# Side chains at a minibinder interface with phosphoribosyl-AMP cyclohydrolase

The target is phosphoribosyl-AMP cyclohydrolase, an enzyme of histidine biosynthesis. The site is a hydrophobic patch formed by a helix and neighbouring strands, with lysines and glutamates around its rim.

Target sequence: MEKQYNPREFHPPLSGAGPKEAIDFEKGGGLVPAVVQEWGTGMVLMLAWVNKEALFLSMETGYAHYYSRSRNKLWKKGETSGHIQKIREILIDCDGDTILYIVEQTGPACHTGAKSCFFRRLSN

Starting minibinder, 77 residues: QRFSRRELERQVRSMKRAFRRDPKEYVRDGIELVGILHDNGANDLARELIEFARRRFGERAEVYRFLKGMLDYINFP

Predicted starting complex, target first:
């Protein structure tokens, strides 16, 4: 039996906490993964890591910011290349441990020049 | 990451010097420092840095608004 489920339907937090307080940064040592999806096409572009400062900047500027684990620094996607990601929506998963950036991507998302970082095939 | 109070005070002084040189260049670093100050129980130092930005650059300056916004965001009243 198939239950029709509206994936955009928002379930209120059990504790009454707002969406900001629903994000579980502690589980990942201050970080949550961000899936990045292209607005309009639905293409998954990349995955990167976000701390609370990066999320704050993303929300305040409207442009995607991430946290580089290798550099231990915030970074704005496309700041040097111009391949910026204008945020249309920010969504949180049901457990509060993963976020989804819906973005308008300027140019390729991948440093290789590919539109999406997910272009190499391991399966048929 | 844990820092001693003395280390945090030194970071705040260094950030003030950076802001005097170029607040737009260093606003992102300032936001990171507000996060570090909060995580180390030093919101008083974060407020000090924010007040420095307000007095030096004014309430309409980007550096002030982003630093204050960051502290408000992480302290959610």
């Amino acid at each position: 039996m198939e239950k029709q489920y509206n994936p955009r339907e928002f379930h209120p937090p059990l504790s009454g906490a707002g969406p900001k307080e629903a994000i579980d940064f502690e589980k990942g040592g201050g970080l949550v993964p961000a899936v990045v999806q292209e607005w309009g096409t639905g293409m998954v572009l990349m995955l990167a890591w976000v701390n609370k400062e990066a999320l704050f900047l993303s929300m305040e500027t409207g442009y995607a910011h991430y946290y580089s684990r290798s550099r231990n620094k915030l970074w704005k996607k496309g700041e040097t290349s111009g391949h910026i990601q204008k945020i249309r929506e920010i969504l949180i998963d049901c457990d509060g441990d993963t976020i989804l950036y819906i973005v308008e991507q300027t140019g390729p998302a991948c440093h290789t020049g590919a539109k999406s970082c997910f272009f190499r095939r391991l399966s048929n | 990451q844990r820092f001693s109070r003395r280390e945090l005070e030194r970071q705040v002084r260094s950030m003030k010097r950076a802001f005097r040189r170029d607040p737009k260049e260093y606003v992102r670093d300032g936001i990171e420092l507000v996060g570090i100050l909060h995580d180390n129980g030093a919101n008083d130092l974060a407020r000090e840095l924010i007040e420095f930005a307000r007095r030096r650059f004014g309430e309409r300056a980007e550096v002030y608004r982003f630093l204050k916004g960051m502290l408000d965001y992480i302290n959610f009243p």

Binder helix 4 lies over target Phe56, while helix 2 runs past target Leu57 and Leu74 and forms salt bridges at the rim. All structures and effects described here come from computational prediction, and none has been measured. Each step makes a mutation in the working design, the best variant so far, and is compared with it.

## Step 1: Asp39Trp

With Asp39Trp in helix 2, the binder is predicted to bind more weakly. The aspartate forms a salt bridge with target Lys52, which a neutral indole cannot replace. That loss is a plausible cause, although the variant cannot be placed reliably on the target. Asp39 stays.

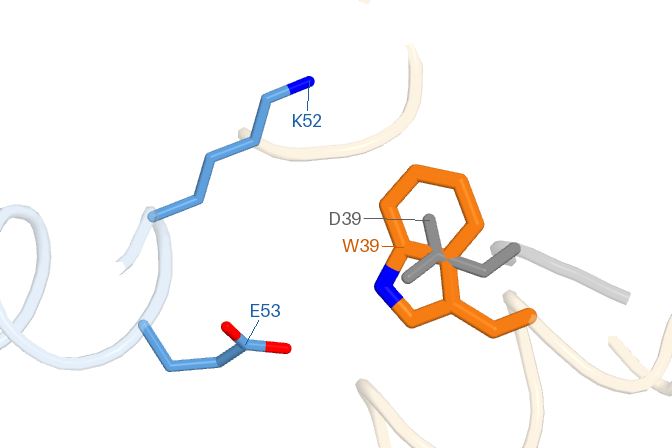
Asp39Trp beside target Lys52 and Glu53, with the old side chain gray, the new one orange and target residues blue. Here and below, any dashes link polar atoms that lie close in one sampled model; the discussion ignores those that don't recur across predictions.

## Step 2: Tyr73Phe

Tyr73Phe, in helix 4, gives tighter predicted binding and enters the working design. Both rings touch target Lys20, Phe56 and Met59, but phenylalanine exchanges a contact with Lys52 for one with Leu55 and adds a backbone hydrogen bond to Lys20. Without the hydroxyl, the ring probably settles more easily among nonpolar neighbours.

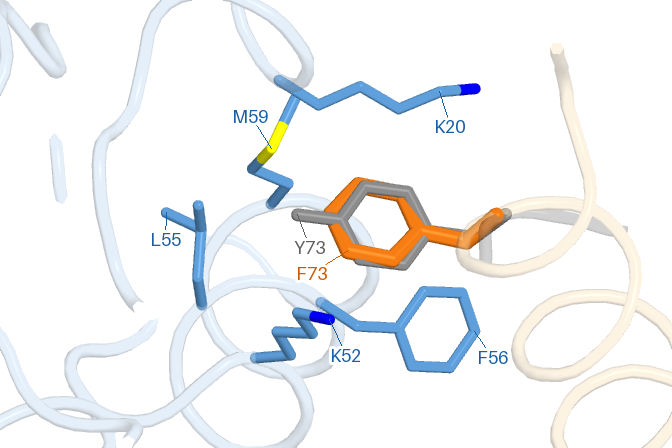
Tyr73Phe among target Lys20, Lys52, Leu55, Phe56 and Met59.

## Step 3: Met70Trp

The Met70Trp variant is predicted to bind far more weakly, so methionine remains. From helix 4, its flexible chain lies against target Lys52, Glu53 and Phe56. A rigid indole may be too large for this space, but there is no dependable model of the complex to confirm it.

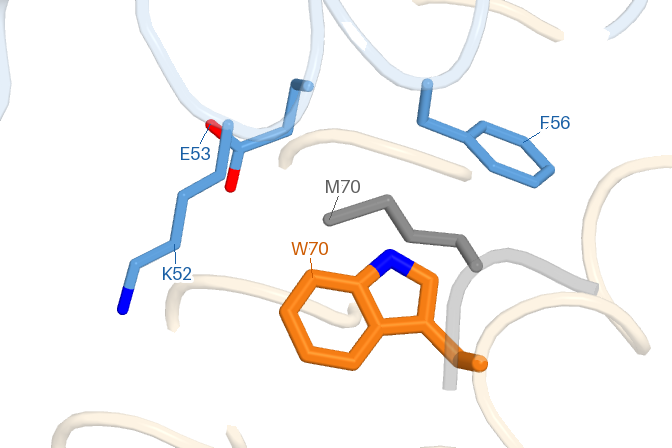
Met70Trp overlaid on the earlier pose, with target Lys52, Glu53 and Phe56.

## Step 4: Phe73Pro

Phe73Pro weakens predicted binding sharply and is dropped. Proline removes the ring that meets target Leu55, Phe56 and Met59, and it lacks the amide hydrogen that helical bonding uses. Either could matter, since the variant's position on the target is uncertain.

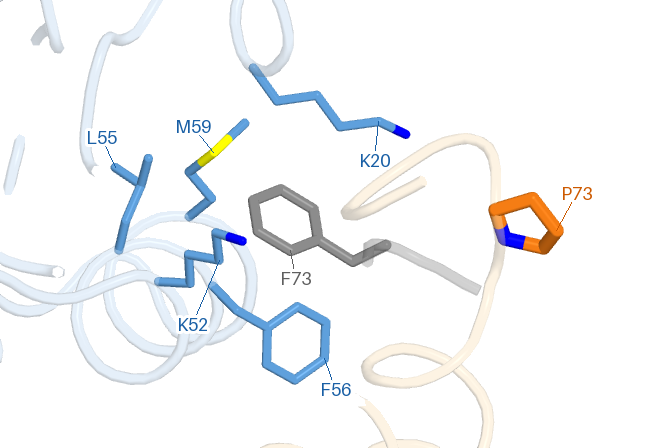
Phe73Pro overlaid on the earlier pose, with target Lys20, Leu55, Phe56 and Met59.

## Step 5: Phe66Leu

With Phe66Leu in helix 4, the design is predicted to bind more tightly, and leucine is carried forward. Phenylalanine rests on target Leu57, Glu60 and Thr61, whereas leucine touches Phe56 and Glu60. Binder Pro77 also picks up target Glu21. The smaller side chain may let the helix sit better against target Phe56.

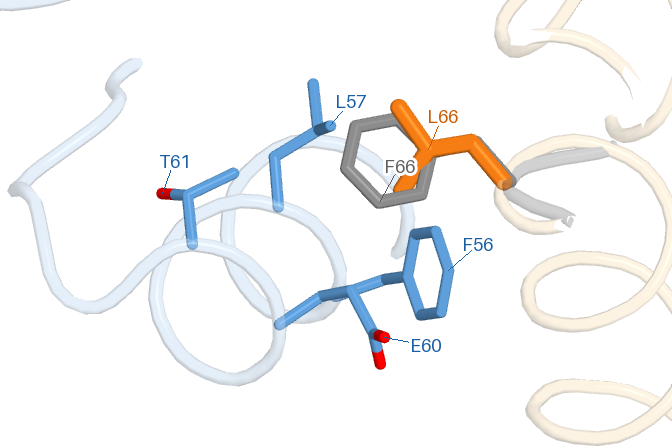
Phe66Leu near target Phe56, Leu57, Glu60 and Thr61.

## Step 6: Gly69Ser

Gly69Ser is expected to make the design bind more weakly. This helix 4 glycine only grazes target Phe56, while serine presses against it. Binder Ile74 gains a backbone hydrogen bond to target Lys20, but binder Met70 and Phe73 lose target Lys52, and Phe73 also loses its packing against Lys20. Even a small side chain seems to shift the helix, and glycine is retained.

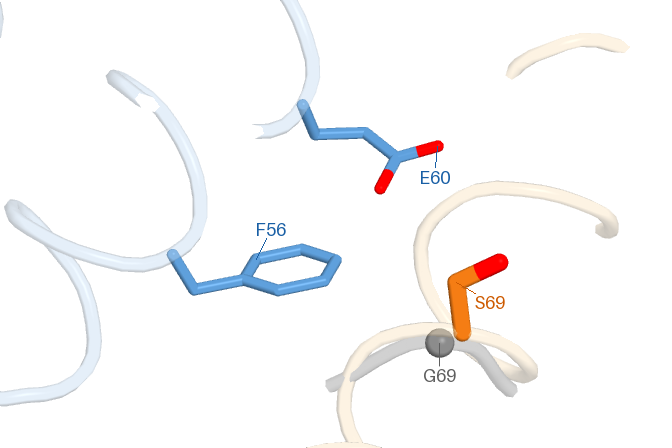
Gly69Ser beside target Phe56 and Glu60.

## Step 7: Ile31Leu

Predicted binding is weaker with Ile31Leu, so helix 2 keeps its isoleucine. Isoleucine spans target Glu53 and Leu57, but leucine reaches only Leu57. Binder Arg28, Phe73 and Pro77 also part from target Leu57, Lys52 and Glu21, respectively. As the two side chains are isomers, the position of the branch is the likely difference.

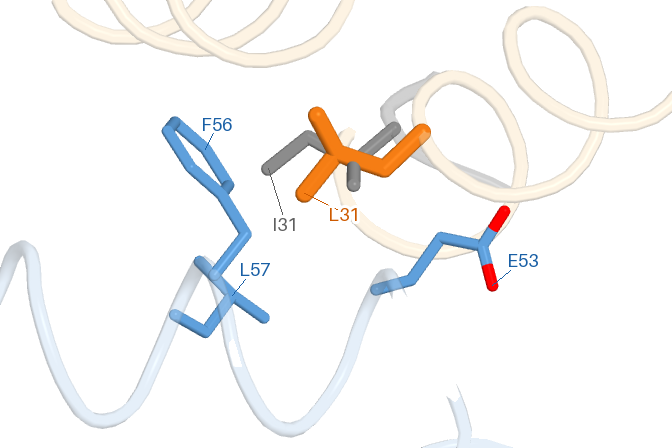
Ile31Leu with target Glu53, Phe56 and Leu57.

## Step 8: Asp29Trp

The Asp29Trp variant, altered in helix 2, is predicted to bind much more weakly and is set aside. Aspartate forms a salt bridge with target Lys73 in the starting model, though it hardly reaches that lysine in the working design. Tryptophan leans on the lysine without complementing its charge. Binder Leu66 gains target Leu57, while packing by binder Arg28, Phe73 and Pro77 is reduced. These shifts do not fully explain so large an effect.

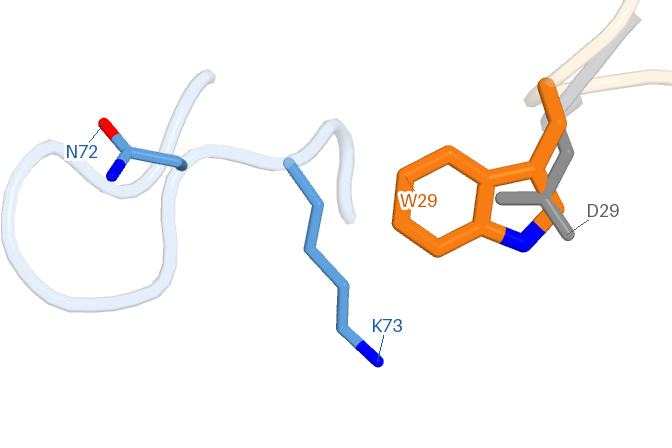
Asp29Trp next to target Asn72 and Lys73.

## Step 9: Glu32Met

Glu32Met, in helix 2, yields a design predicted to bind far more tightly, and it is adopted. Glutamate touches target Leu74 and hydrogen bonds to its backbone. Methionine gives up that bond but lies across target Glu53, Tyr67 and Leu74, probably covering this surface without the cost of burying a charge near Glu53.

Elsewhere, binder Arg28 moves from target Leu57 to Leu74, binder Leu66 takes up Leu57, and binder Ile74 gains a backbone hydrogen bond to target Lys20.

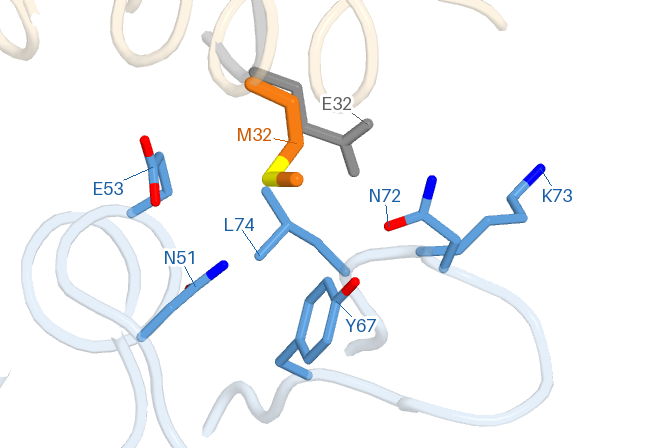
Glu32Met among target Glu53, Tyr67, Asn72 and Leu74.

## Step 10: Phe73Val

With Phe73Val, predicted binding is far weaker. Valine keeps target Phe56 but loses Leu55 and Lys20, and the backbone hydrogen bonds from binder positions 73 and 74 to Lys20 disappear. It appears too short to fill the space of the ring, which stays.

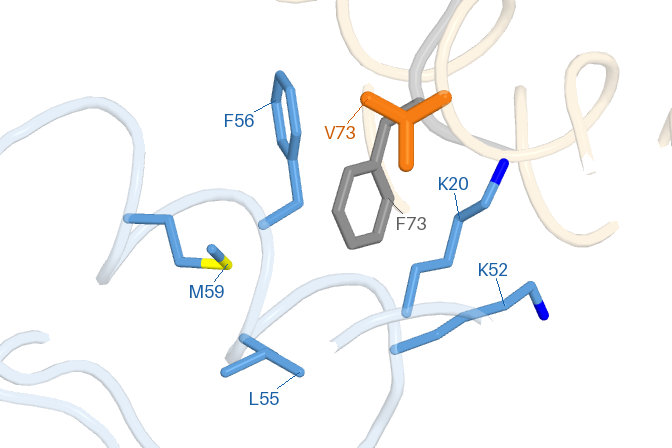
Phe73Val with target Lys20, Leu55 and Phe56.

## Step 11: Phe73Trp

The Phe73Trp variant is predicted to bind about as tightly as the working design, which keeps phenylalanine. Tryptophan preserves the ring's contacts and adds target Lys52, and binder Arg28 regains target Leu57. However, binder Leu66 loses target Phe56 and binder Met70 loses Lys52. A larger aromatic seems to fit, with gains and losses that may cancel.

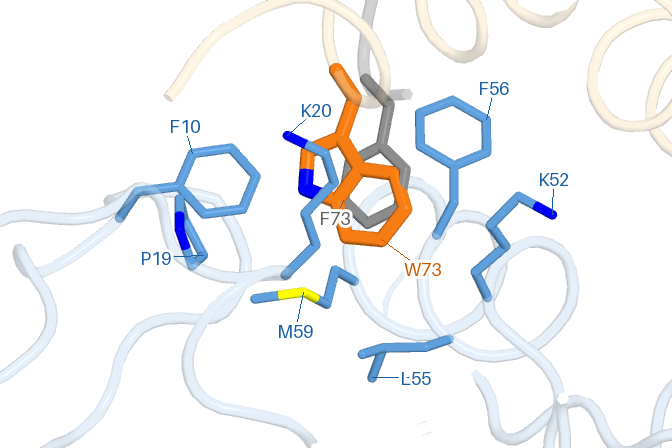
Phe73Trp among target Phe10, Pro19, Lys20, Lys52, Leu55 and Phe56.

## Step 12: Leu66Trp

Leu66Trp makes modelled binding much weaker, and leucine is kept. Tryptophan retains target Phe56 and Leu57 and extends to Glu60 and Thr61, while binder Phe73 gains target Met59. The added contacts do not explain the result, but leucine also outranks phenylalanine here, suggesting that bulky aromatics fit poorly.

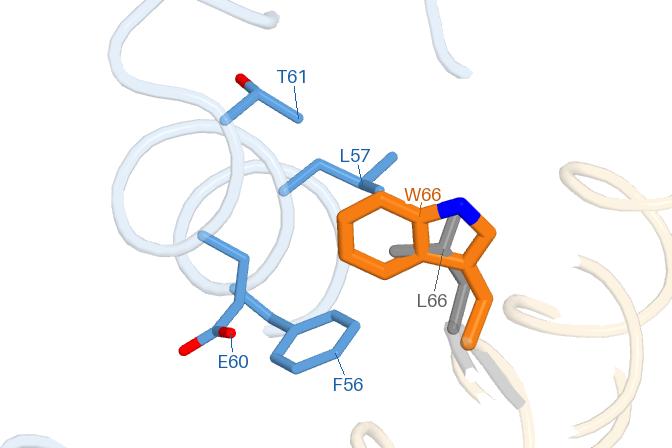
Leu66Trp against target Phe56, Leu57, Glu60 and Thr61.

## Step 13: Gly35Asp

Carrying Gly35Asp in helix 2, the binder is predicted to bind far more weakly. Glycine just brushes target Lys52 and Glu53. Aspartate puts a carboxylate against Glu53, and binder Ile74 loses touch with Lys52. Repulsion and crowding are both plausible causes. Glycine stays.

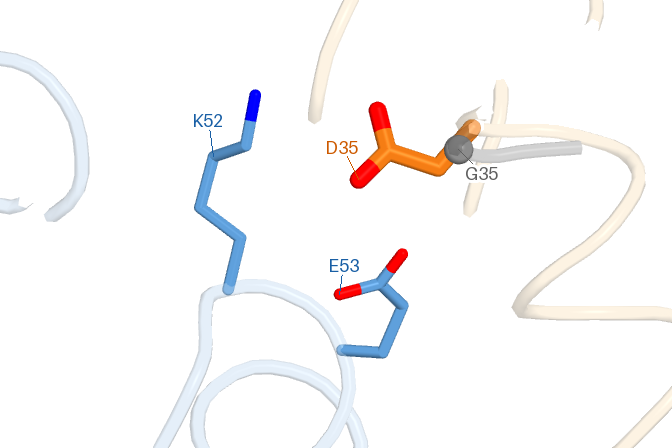
Gly35Asp facing target Lys52 and Glu53.

## Step 14: Arg28Glu

Arg28Glu weakens predicted binding and is not kept. From helix 2, arginine lies on target Leu74 and forms a salt bridge with Glu79. Glutamate touches target Leu57 instead and brings a negative charge near Glu79, presumably turning attraction into repulsion.

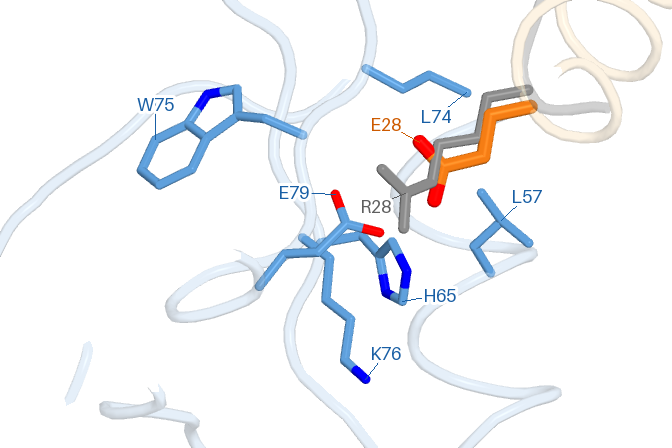
Arg28Glu near target Leu57, Leu74 and Glu79.

## Step 15: Phe76Pro

With Phe76Pro, in the loop after helix 4, the binder is predicted to bind more tightly and becomes the working design. Proline makes no consistent target contact, and the backbone hydrogen bonds from binder positions 74 and 76 to target Lys20 are lost. The contacts offer no explanation, though proline might usefully restrain the tail.

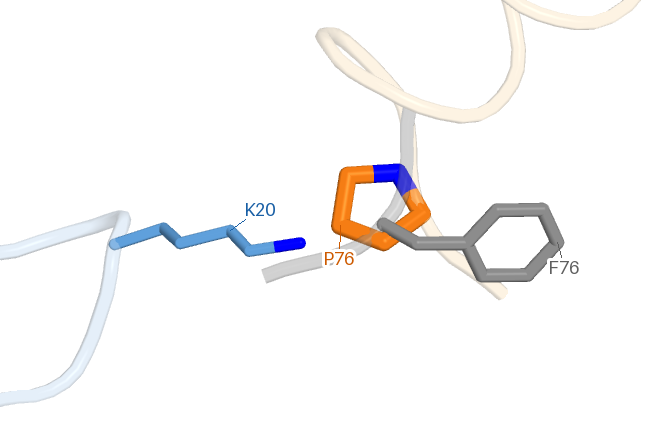
Phe76Pro with target Lys20.

## Step 16: Phe73Ile

The Phe73Ile variant is expected to bind more weakly. Phenylalanine reaches target Lys20, Leu55, Phe56 and Met59, whereas isoleucine meets only Phe56. Hydrophobicity alone apparently cannot replace the reach and flat face of a ring, and Phe73 remains.

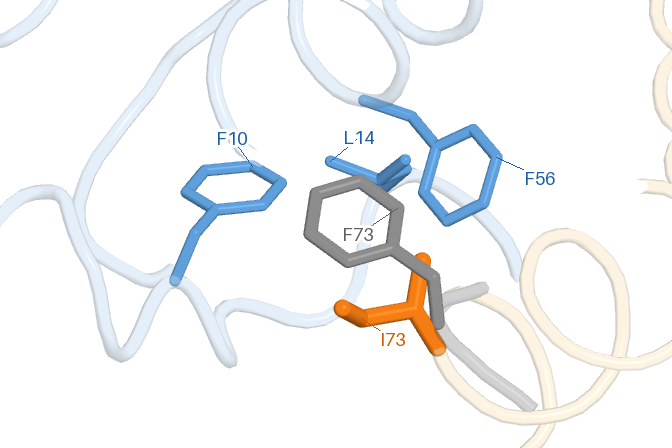
Phe73Ile with the old binder overlaid on the new pose, beside target Phe10, Leu14 and Phe56.

## Step 17: Met32Lys

Met32Lys gives much weaker predicted binding and is discarded. Lysine hydrogen bonds to target Asn72, including its backbone, but abandons methionine's packing on target Glu53, Tyr67 and Leu74. Binder Leu66 also loses target Leu57. With both glutamate and lysine ranking well below methionine, nonpolar coverage seems to matter more here than hydrogen bonding.

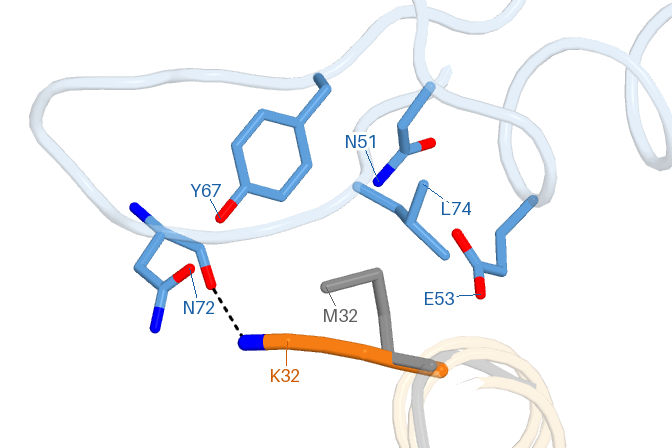
Met32Lys among target Glu53, Tyr67, Asn72 and Leu74.

## Step 18: Ile74Val

Ile74Val, in helix 4, leaves predicted binding essentially unchanged. Both side chains rest against target Lys52, so the extra carbon of isoleucine seems to contribute little. The working design keeps Ile74.

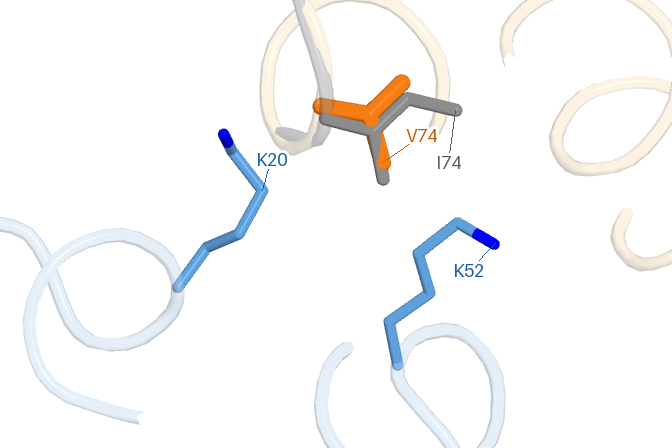
Ile74Val beside target Lys20 and Lys52.

## Step 19: Phe73Gly

With Phe73Gly, the design is predicted to bind far more weakly, and phenylalanine is retained. The ring's contacts with target Lys20, Leu55, Phe56 and Met59 vanish, and nothing stable replaces them. Glycine probably leaves the patch uncovered and may also loosen the helix.

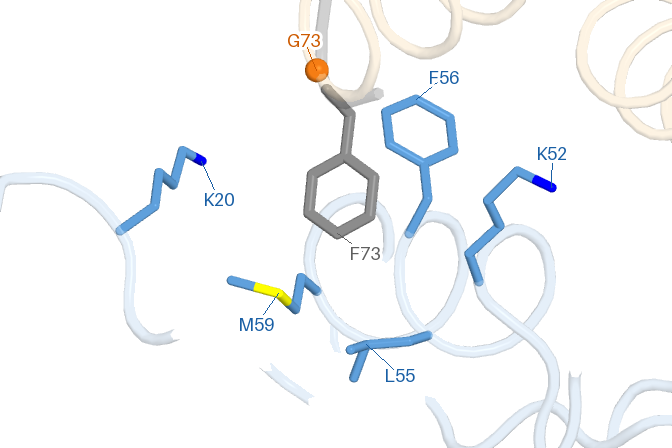
Phe73Gly with target Lys20, Leu55, Phe56 and Met59.

## What this target wants from a binder

The best design of the series combines Glu32Met, Phe66Leu, Tyr73Phe and Phe76Pro. It is predicted to bind far more tightly than the start, and its interface is modelled with confidence.

Final sequence: QRFSRRELERQVRSMKRAFRRDPKEYVRDGIMLVGILHDNGANDLARELIEFARRRFGERAEVYRLLKGMLDFINPP

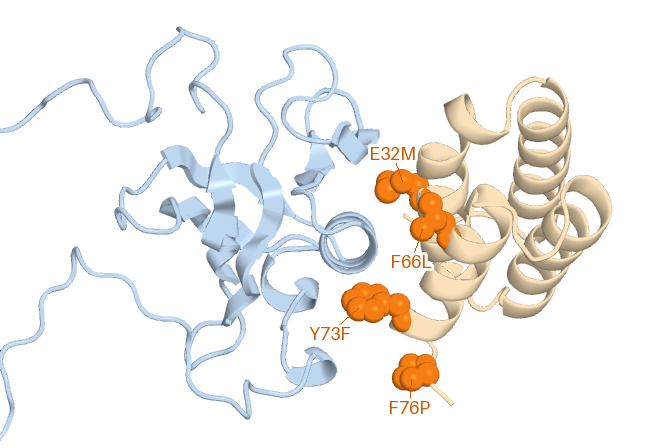
The final complex, with the target pale blue, the binder pale orange and side chains that differ from the start shown as orange spheres.

The predictions favor a closely fitted hydrophobic core around target Phe56. On binder helix 4, that means phenylalanine or tryptophan at 73, leucine at 66 and methionine at 70, with either isoleucine or valine at 74. On helix 2, they favor isoleucine at 31 against target Leu57, and methionine at 32 across target Tyr67 and Leu74, the source of the largest predicted gain. Proline is preferred to phenylalanine at binder position 76, for reasons the contacts leave open.

At the rim, the predictions favor complementary charges, with binder Arg28, Asp29 and Asp39 facing target Glu79, Lys73 and Lys52, respectively. They disfavor tryptophan at binder positions 29, 39, 66 and 70, acids at 28 and 35, a charge of either sign at 32, and loss of the ring at 73. Where binder Gly35 and Gly69 pass close to the target helix, the replacements tried suggest leaving the space free.